A helical minibinder against a glutaredoxin domain protein

The target was a glutaredoxin domain-containing protein from Intestinibaculum porci: MKKLFVVLMLILSGCAKQKVTHIDVYYLTTCGACHALKSELTRYQKKHSALYVNYYDLDDETSLKRYTKLMKQLNVNENKTPLIVAKGSFVKIGYRAQDRQVLGKALATAMKGQVFHDQRFYLDPNAKKNTKTKG

The starting design was a 90-residue minibinder: NPNKSEKEFEESKRENRELLREMEEERKAAGLSPEEEREEREEEREMAKTVVRDAKIKLAALDEMPMSPERKRRRRAQFKAAIEVFGELV

Co-folded model of the target and the binder:
């Protein structure tokens, strides 16, 4: 029994790695929608410890450049915050209180490594780089 | 241009008030218990305190931030608007 247990633990460690999902949030500290989003993401993270959120303050010049590049790739001419990027899954521009439930579905989909399709969301403009490598 | 700054300020206030209206409408539609509603209003008040504090800090430091004069004008209007609108909830 002890030998079987050790072998089982090694197999699980080598075959079933915990998948970590990162999302990027571009925000402004005066953006109420951004704070509402942060509250919702904090609640979601308590239930889903494998979700990591990277926050980028647009008052920082490097973060603003990254944001601007992404908005250009999406062909969007708005300065709208927050911008939520789940690489390979979805992009959300803006956040409204009524988005709470659909955001939860989008996050769950992204955590499965899947593309989320919804009319309120955009496709990740960089996802094609990942589809060739099955990732 | 003072007229441009004033228009950006008013627009920012309108956007903030629209967000708060949407949050109230969603809260009403959720059918929350009195306790749940009280908890969400407290969360909203704490969010407002954070917005006001951060806006005041950034407004005071704005002239020294590495951004264009046009961007500083827009951010000043936004900081002032956030302080006014979210300050009403504090």
């Amino acid at each position: 029994m002890k030998k079987l247990f050790v072998v089982l633990m090694l197999i699980l460690s080598g075959c079933a790695k915990q998948k970590v999902t990162h999302i990027d949030v571009y925000y402004l500290t005066t953006c109420g929608a951004c704070h509402a989003l942060k509250s919702e993401l904090t609640r979601y993270q308590k239930k889903h410890s494998a979700l990591y959120v990277n926050y980028y303050d647009l008052d920082d010049e490097t973060s603003l450049k990254r944001y601007t590049k992404l908005m250009k790739q999406l062909n969007v001419n708005e300065n709208k915050t927050p911008l939520i990027v789940a690489k390979g899954s979805f992009v959300k521009i803006g956040y409204r209180a009524q988005d709470r439930q659909v955001l939860g579905k989008a996050l769950a989909t992204a955590m499965k490594g899947q593309v989320f399709h919804d009319q309120r969301f955009y496709l990740d403009p960089n996802a094609k780089k990942n589809t060739k490598t099955k990732g | 241009n003072p007229n441009k700054s004033e228009k950006e300020f008013e627009e920012s206030k309108r956007e903030n008030r629209e967000l708060l209206r949407e949050m109230e409408e969603e809260r009403k539609a959720a059918g929350l218990s009195p306790e749940e509603e009280r908890e969400e209003r407290e969360e909203e008040r704490e969010m407002a305190k954070t917005v006001v504090r951060d806006a005041k800090i950034k407004l005071a430091a704005l002239d020294e931030m590495p951004m264009s004069p046009e961007r500083k004008r827009r951010r000043r209007a936004q900081f002032k608007a956030a302080i006014e609108v979210f300050g009403e909830l504090v």

The site ran from the target's T29/T30 loop along the helix bearing G32, A33, H35, A36 and R43. It was flanked by acidic D57 and D59 on one side, and by R96, A97, Q98 and R100 on the other. The binder covered it with three helices, and each mutant was compared with its parent, the best design up to that point. All structures and outcomes here were computed, and none was tested experimentally.

Q78I, in the binder's third helix, left predicted binding about the same. Glutamine had only grazed target T30, and isoleucine found no steady partner. Some salt bridges elsewhere disappeared and another formed, without net effect.

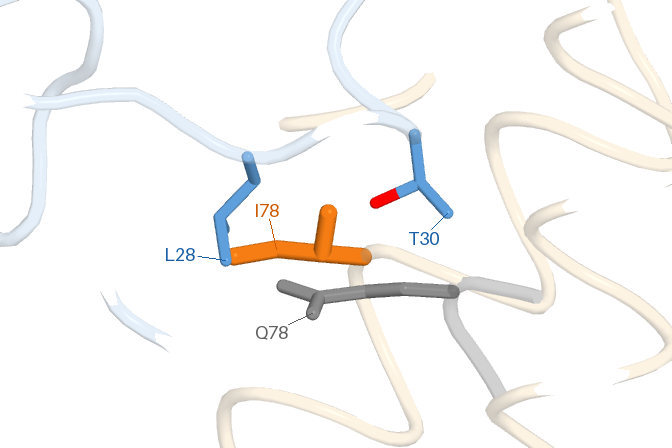
Q78I near target L28 and T30, with the old side chain gray, the new one orange and target residues blue. These views use one predicted model apiece and draw its polar contacts as dashes; a bond that most other predictions lack is treated as absent in the text.

A55F, in the second helix, was predicted to weaken binding. The parent's alanine lightly touched target T30, whereas the mutant could not be placed with confidence. There was probably too little room for an aromatic ring.

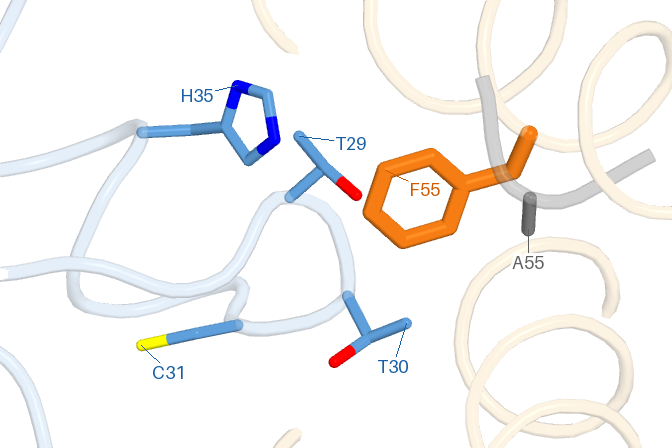
A55F with target T29, T30, C31 and H35.

With R71T, the model found binding about as likely as before. This third-helix arginine had paired with target D59, hydrogen-bonded to the backbone of target L58 and rested against target L64. Threonine kept none of these contacts, so they appeared dispensable.

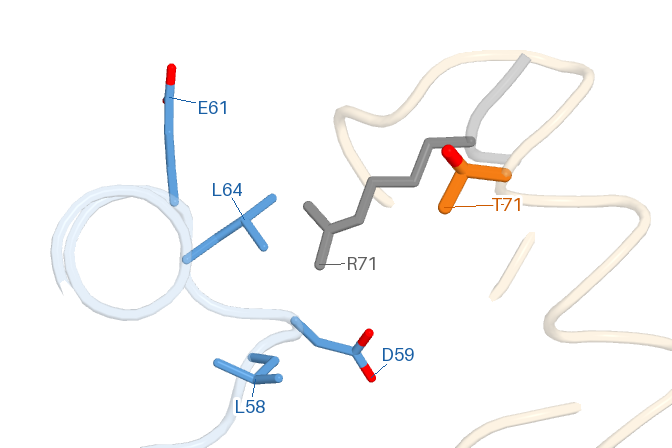
R71T with target L58, D59, E61 and L64.

The Q78Y mutant was less likely to bind, by the model. Glutamine's glancing contact with target T30 gave way to an uncertain binding arrangement. Since isoleucine had been tolerated here, the bulk of the ring was a likelier cause than the loss of the amide.

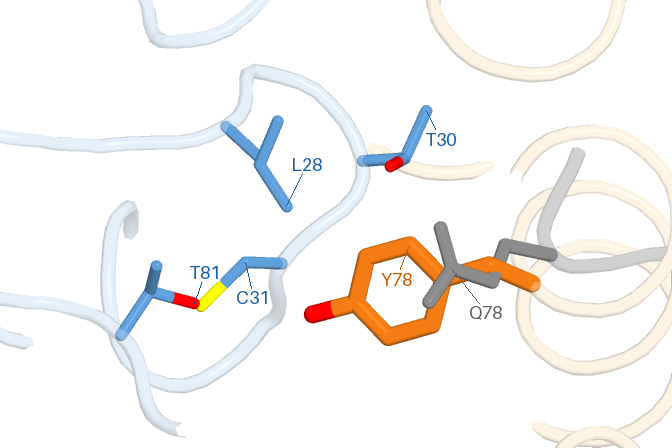
Q78Y with target L28, T30, C31 and T81.

K58N/R75V weakened predicted binding. Binder K58 had formed salt bridges with target D57 and D59 and a hydrogen bond to T29, while binder R75 had engaged target D59, T30 and L28. The mutant had no reliable pose. Removing both positive charges from beside the aspartates may have been costly, but the two effects could not be separated.

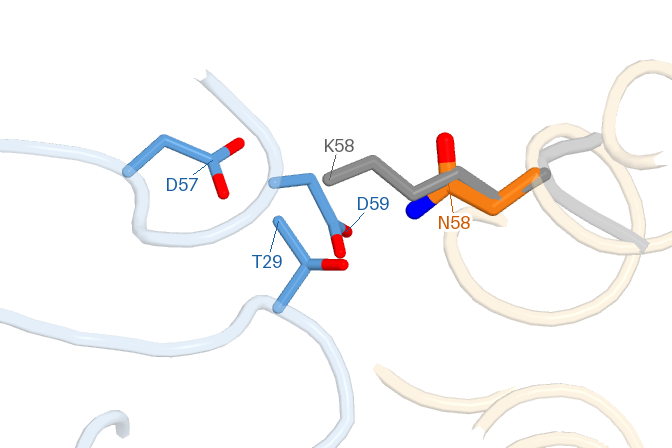
K58N laid onto the parent's pose, with target T29, D57 and D59.

L19I, in the first helix, was predicted to strengthen binding greatly. Leucine had lain against target G32 and A33, and isoleucine reached A36 and R96 as well. Binder E22 also gained a hydrogen bond to the backbone of target A97. Glycine and alanine leave a helix surface exposed, and a side chain branching closer to its own backbone apparently fitted that surface better. This mutant became the parent.

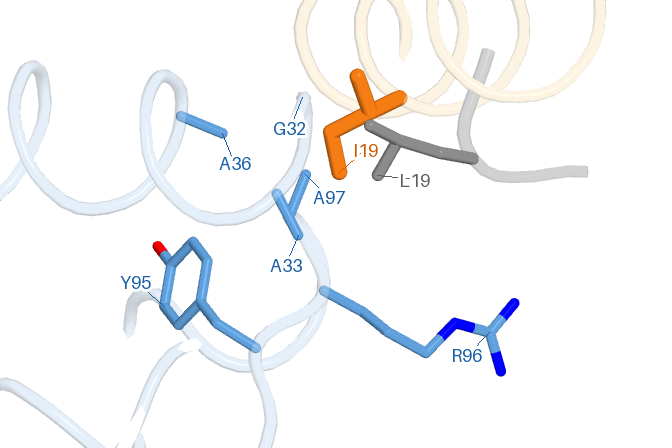
L19I with target G32, A33, A36 and R96.

E22K made little difference to predicted binding. The first-helix glutamate had formed a salt bridge with target R96, touched Q98 and bonded to the A97 backbone. Lysine held no lasting contact, and binder I19 slipped off target A36 and R96. The contacts did not explain why this charge reversal was tolerated, and glutamate was retained.

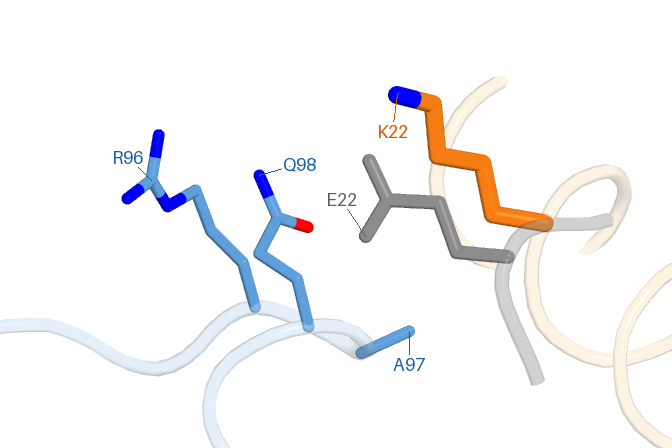
E22K with target R96, A97 and Q98.

V51A made the design far more likely to bind, by the model, and was carried forward. Both valine and alanine packed against target H35 from the second helix, but in the mutant binder M23 also reached target A97, while binder K58 packed less against target D59. The smaller side chain may have let the helices settle more comfortably around the histidine.

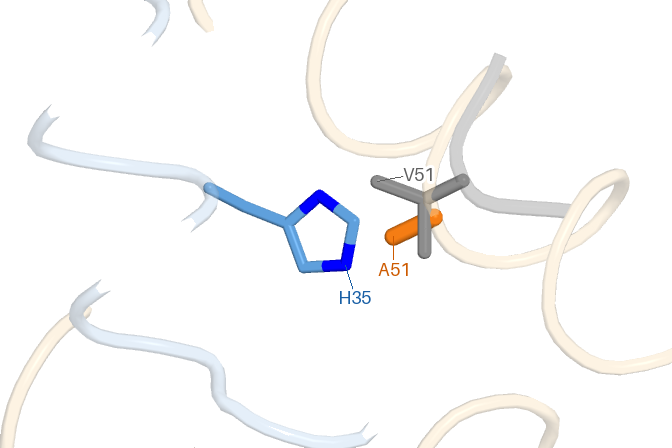
V51A with target H35.

Predicted binding was essentially unchanged by K58D, which was not adopted. Lysine's salt bridges to target D57 and D59 were replaced by a hydrogen bond from aspartate to target T29, and a few first-helix contacts were lost. A positive charge at binder position 58 thus seemed unnecessary, at least with binder R75 still present.

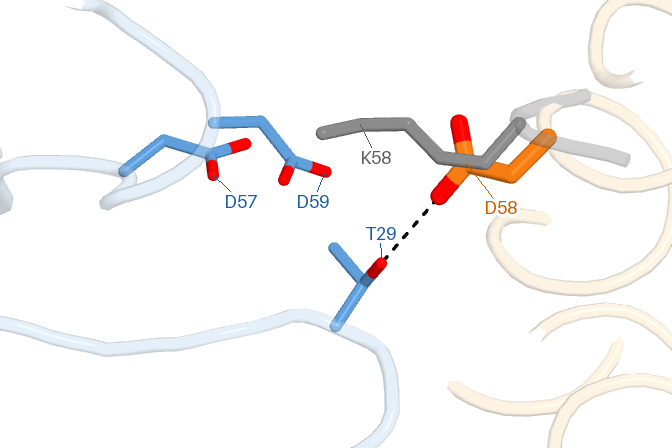
K58D with target T29, D57 and D59.

The double mutant N16H/D54E was about as likely to bind as the parent, by the model. In the first helix, asparagine's hydrogen bond to the backbone of target G32 gave way to faint histidine contacts with target T30, C31 and G32. In the second, glutamate leaned on target T29 as aspartate had. Binder F86 gained contact with target H35, to no evident advantage.

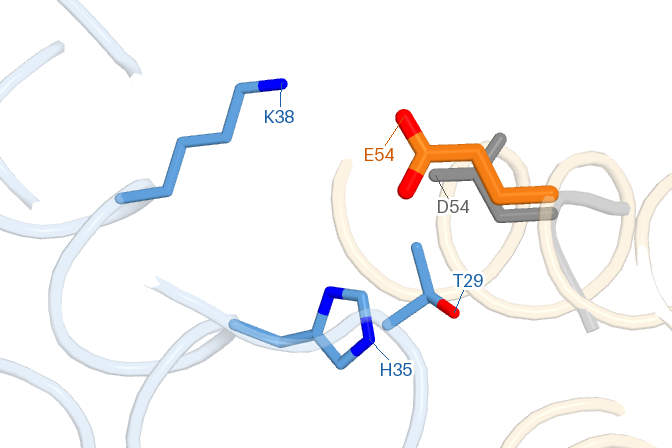
D54E with target T29, H35 and K38.

N16L/F86V was predicted to weaken binding sharply. Both original residues had met target G32, asparagine through a backbone hydrogen bond and phenylalanine by packing from the third helix. No dependable pose remained. Valine may have been too small to cover the glycine, or leucine unsuited to exposed backbone; neither mutation was tried alone.

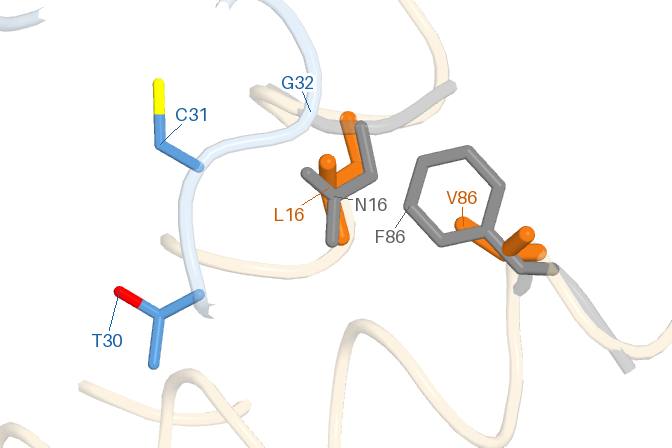
N16L/F86V laid onto the parent's pose, with target T30, C31 and G32.

I19D/R75M left the design much less likely to bind, by the model. Isoleucine had covered target G32, A33, A36 and R96, and arginine had touched target L28 and paired with D59. The mutant's position on the target was uncertain. Burying a carboxylate on a largely nonpolar patch would be expensive, although the lost salt bridge could also have contributed.

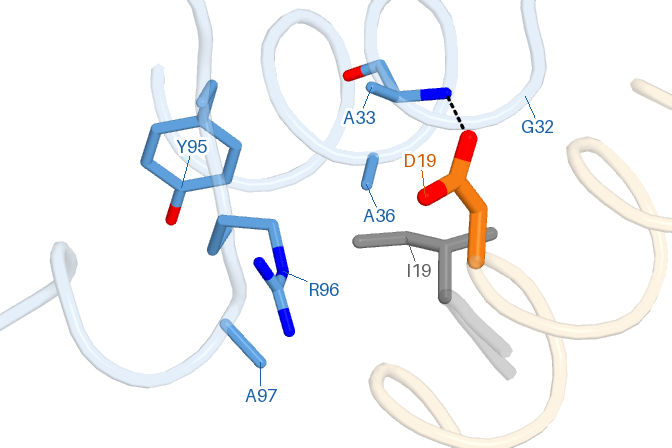
I19D with target G32, A33, A36 and R96.

E43Q had no appreciable effect on predicted binding. This second-helix glutamate had formed a salt bridge with target R43. Glutamine instead hydrogen-bonded to target S39 and K46 and touched T42, so neutral polar contacts seemed able to substitute for the ion pair. The parent stayed as it was.

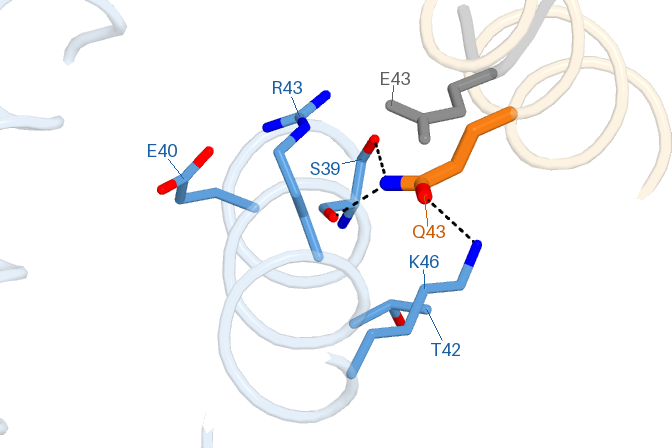
E43Q with target S39, T42, R43 and K46.

A large drop in predicted binding followed E22L. Leucine merely brushed target A97, giving up glutamate's contacts with R96, Q98 and the A97 backbone. Binder I19 and M23 lost packing too, despite new contacts around target T29 and T30. Because lysine had been tolerated in an earlier parent without the salt bridge, the trouble may have been a nonpolar group at this polar edge.

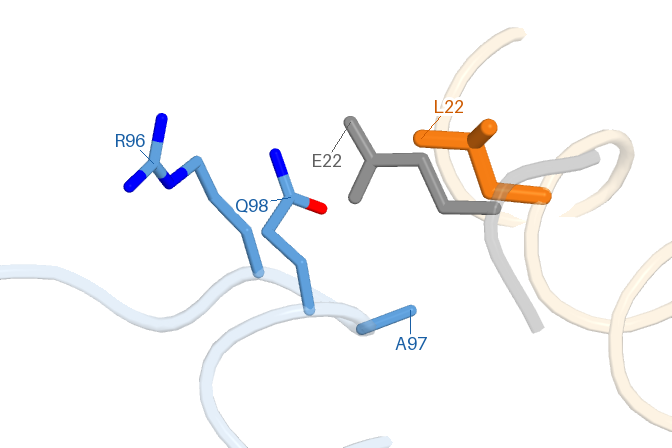
E22L with target R96, A97 and Q98.

E43D/A55S was predicted to strengthen binding, and it became the parent. The shorter aspartate paired with both target R43 and K46, where glutamate had engaged only R43. Serine just reached target T29, whereas alanine had lacked a steady contact. Binder K58 and F79 gained packing on target T29, and binder F86 on target H35, while the first helix lost a few contacts. The extra salt bridge was a plausible contributor, but the gain belonged to the pair.

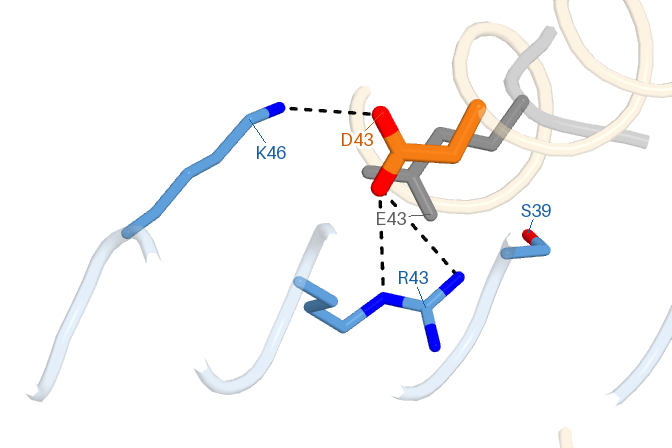
E43D with target S39, R43 and K46.

By the model, I19F was less likely to bind. Phenylalanine still lay on target G32 and A33 but missed R96, and the binder shifted. It gained contacts near target T29 and D59, while binder M23 left target A36 and binder E40 left target R43. The ring was probably too large for the space that isoleucine had filled.

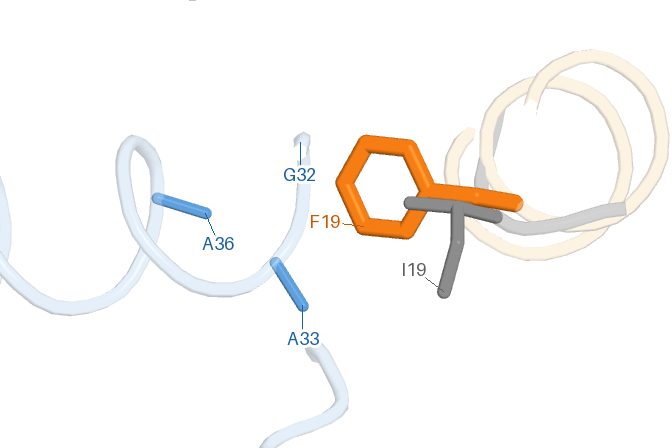
I19F with target G32, A33 and A36, the parent laid onto the mutant's pose.

E22M weakened predicted binding severely. Methionine made no persistent contact in place of glutamate's with target R96 and Q98. Binder I19 also lost target R96, and binder D43 lost both salt bridges, although binder N16 gained backbone hydrogen bonds. As with leucine, a nonpolar residue here appeared to unsettle the wider interface.

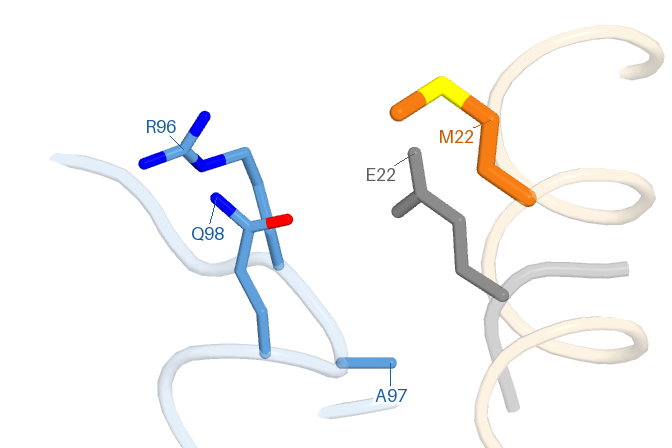
E22M with target R96, A97 and Q98.

The best design carried L19I/V51A/E43D/A55S. It had a confidently modelled interface and was far more likely to bind than the starting design, by the model. Its sequence was: NPNKSEKEFEESKRENREILREMEEERKAAGLSPEEEREEREDEREMAKTAVRDSKIKLAALDEMPMSPERKRRRRAQFKAAIEVFGELV

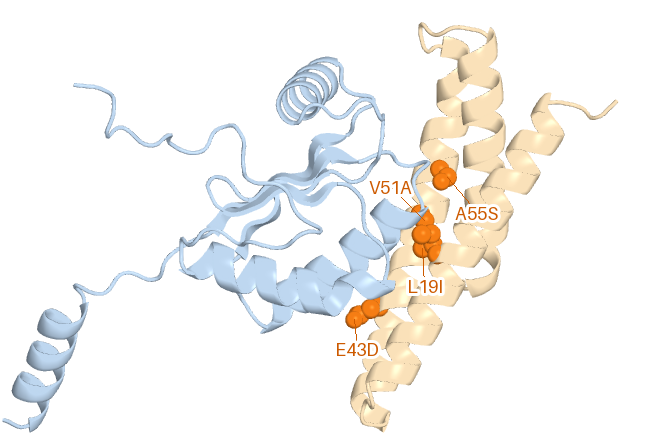
The final complex, with the target pale blue, the binder pale orange and the side chains that differ from the start as orange spheres.

The predictions favored a closely fitted nonpolar center, with isoleucine at binder position 19 over target G32 and A33, and alanine at 51 against target H35. Binder M23, M47, F79 and F86 completed this packing, though none was tested alone. At the edge, they favored a charged residue at binder position 22, where the retained glutamate paired with target R96. Aspartate at 43, facing target R43 and K46, was favored together with a small serine at 55.

The salt bridges of binder K58 and R71 were individually expendable, whereas both double mutants that replaced binder R75 weakened predicted binding, as did N16L/F86V, making R75 and F86 prudent to keep. The predictions argued against aromatic rings at binder positions 19, 55 and 78, against leucine or methionine at 22 and, less certainly, against a negative charge at 19.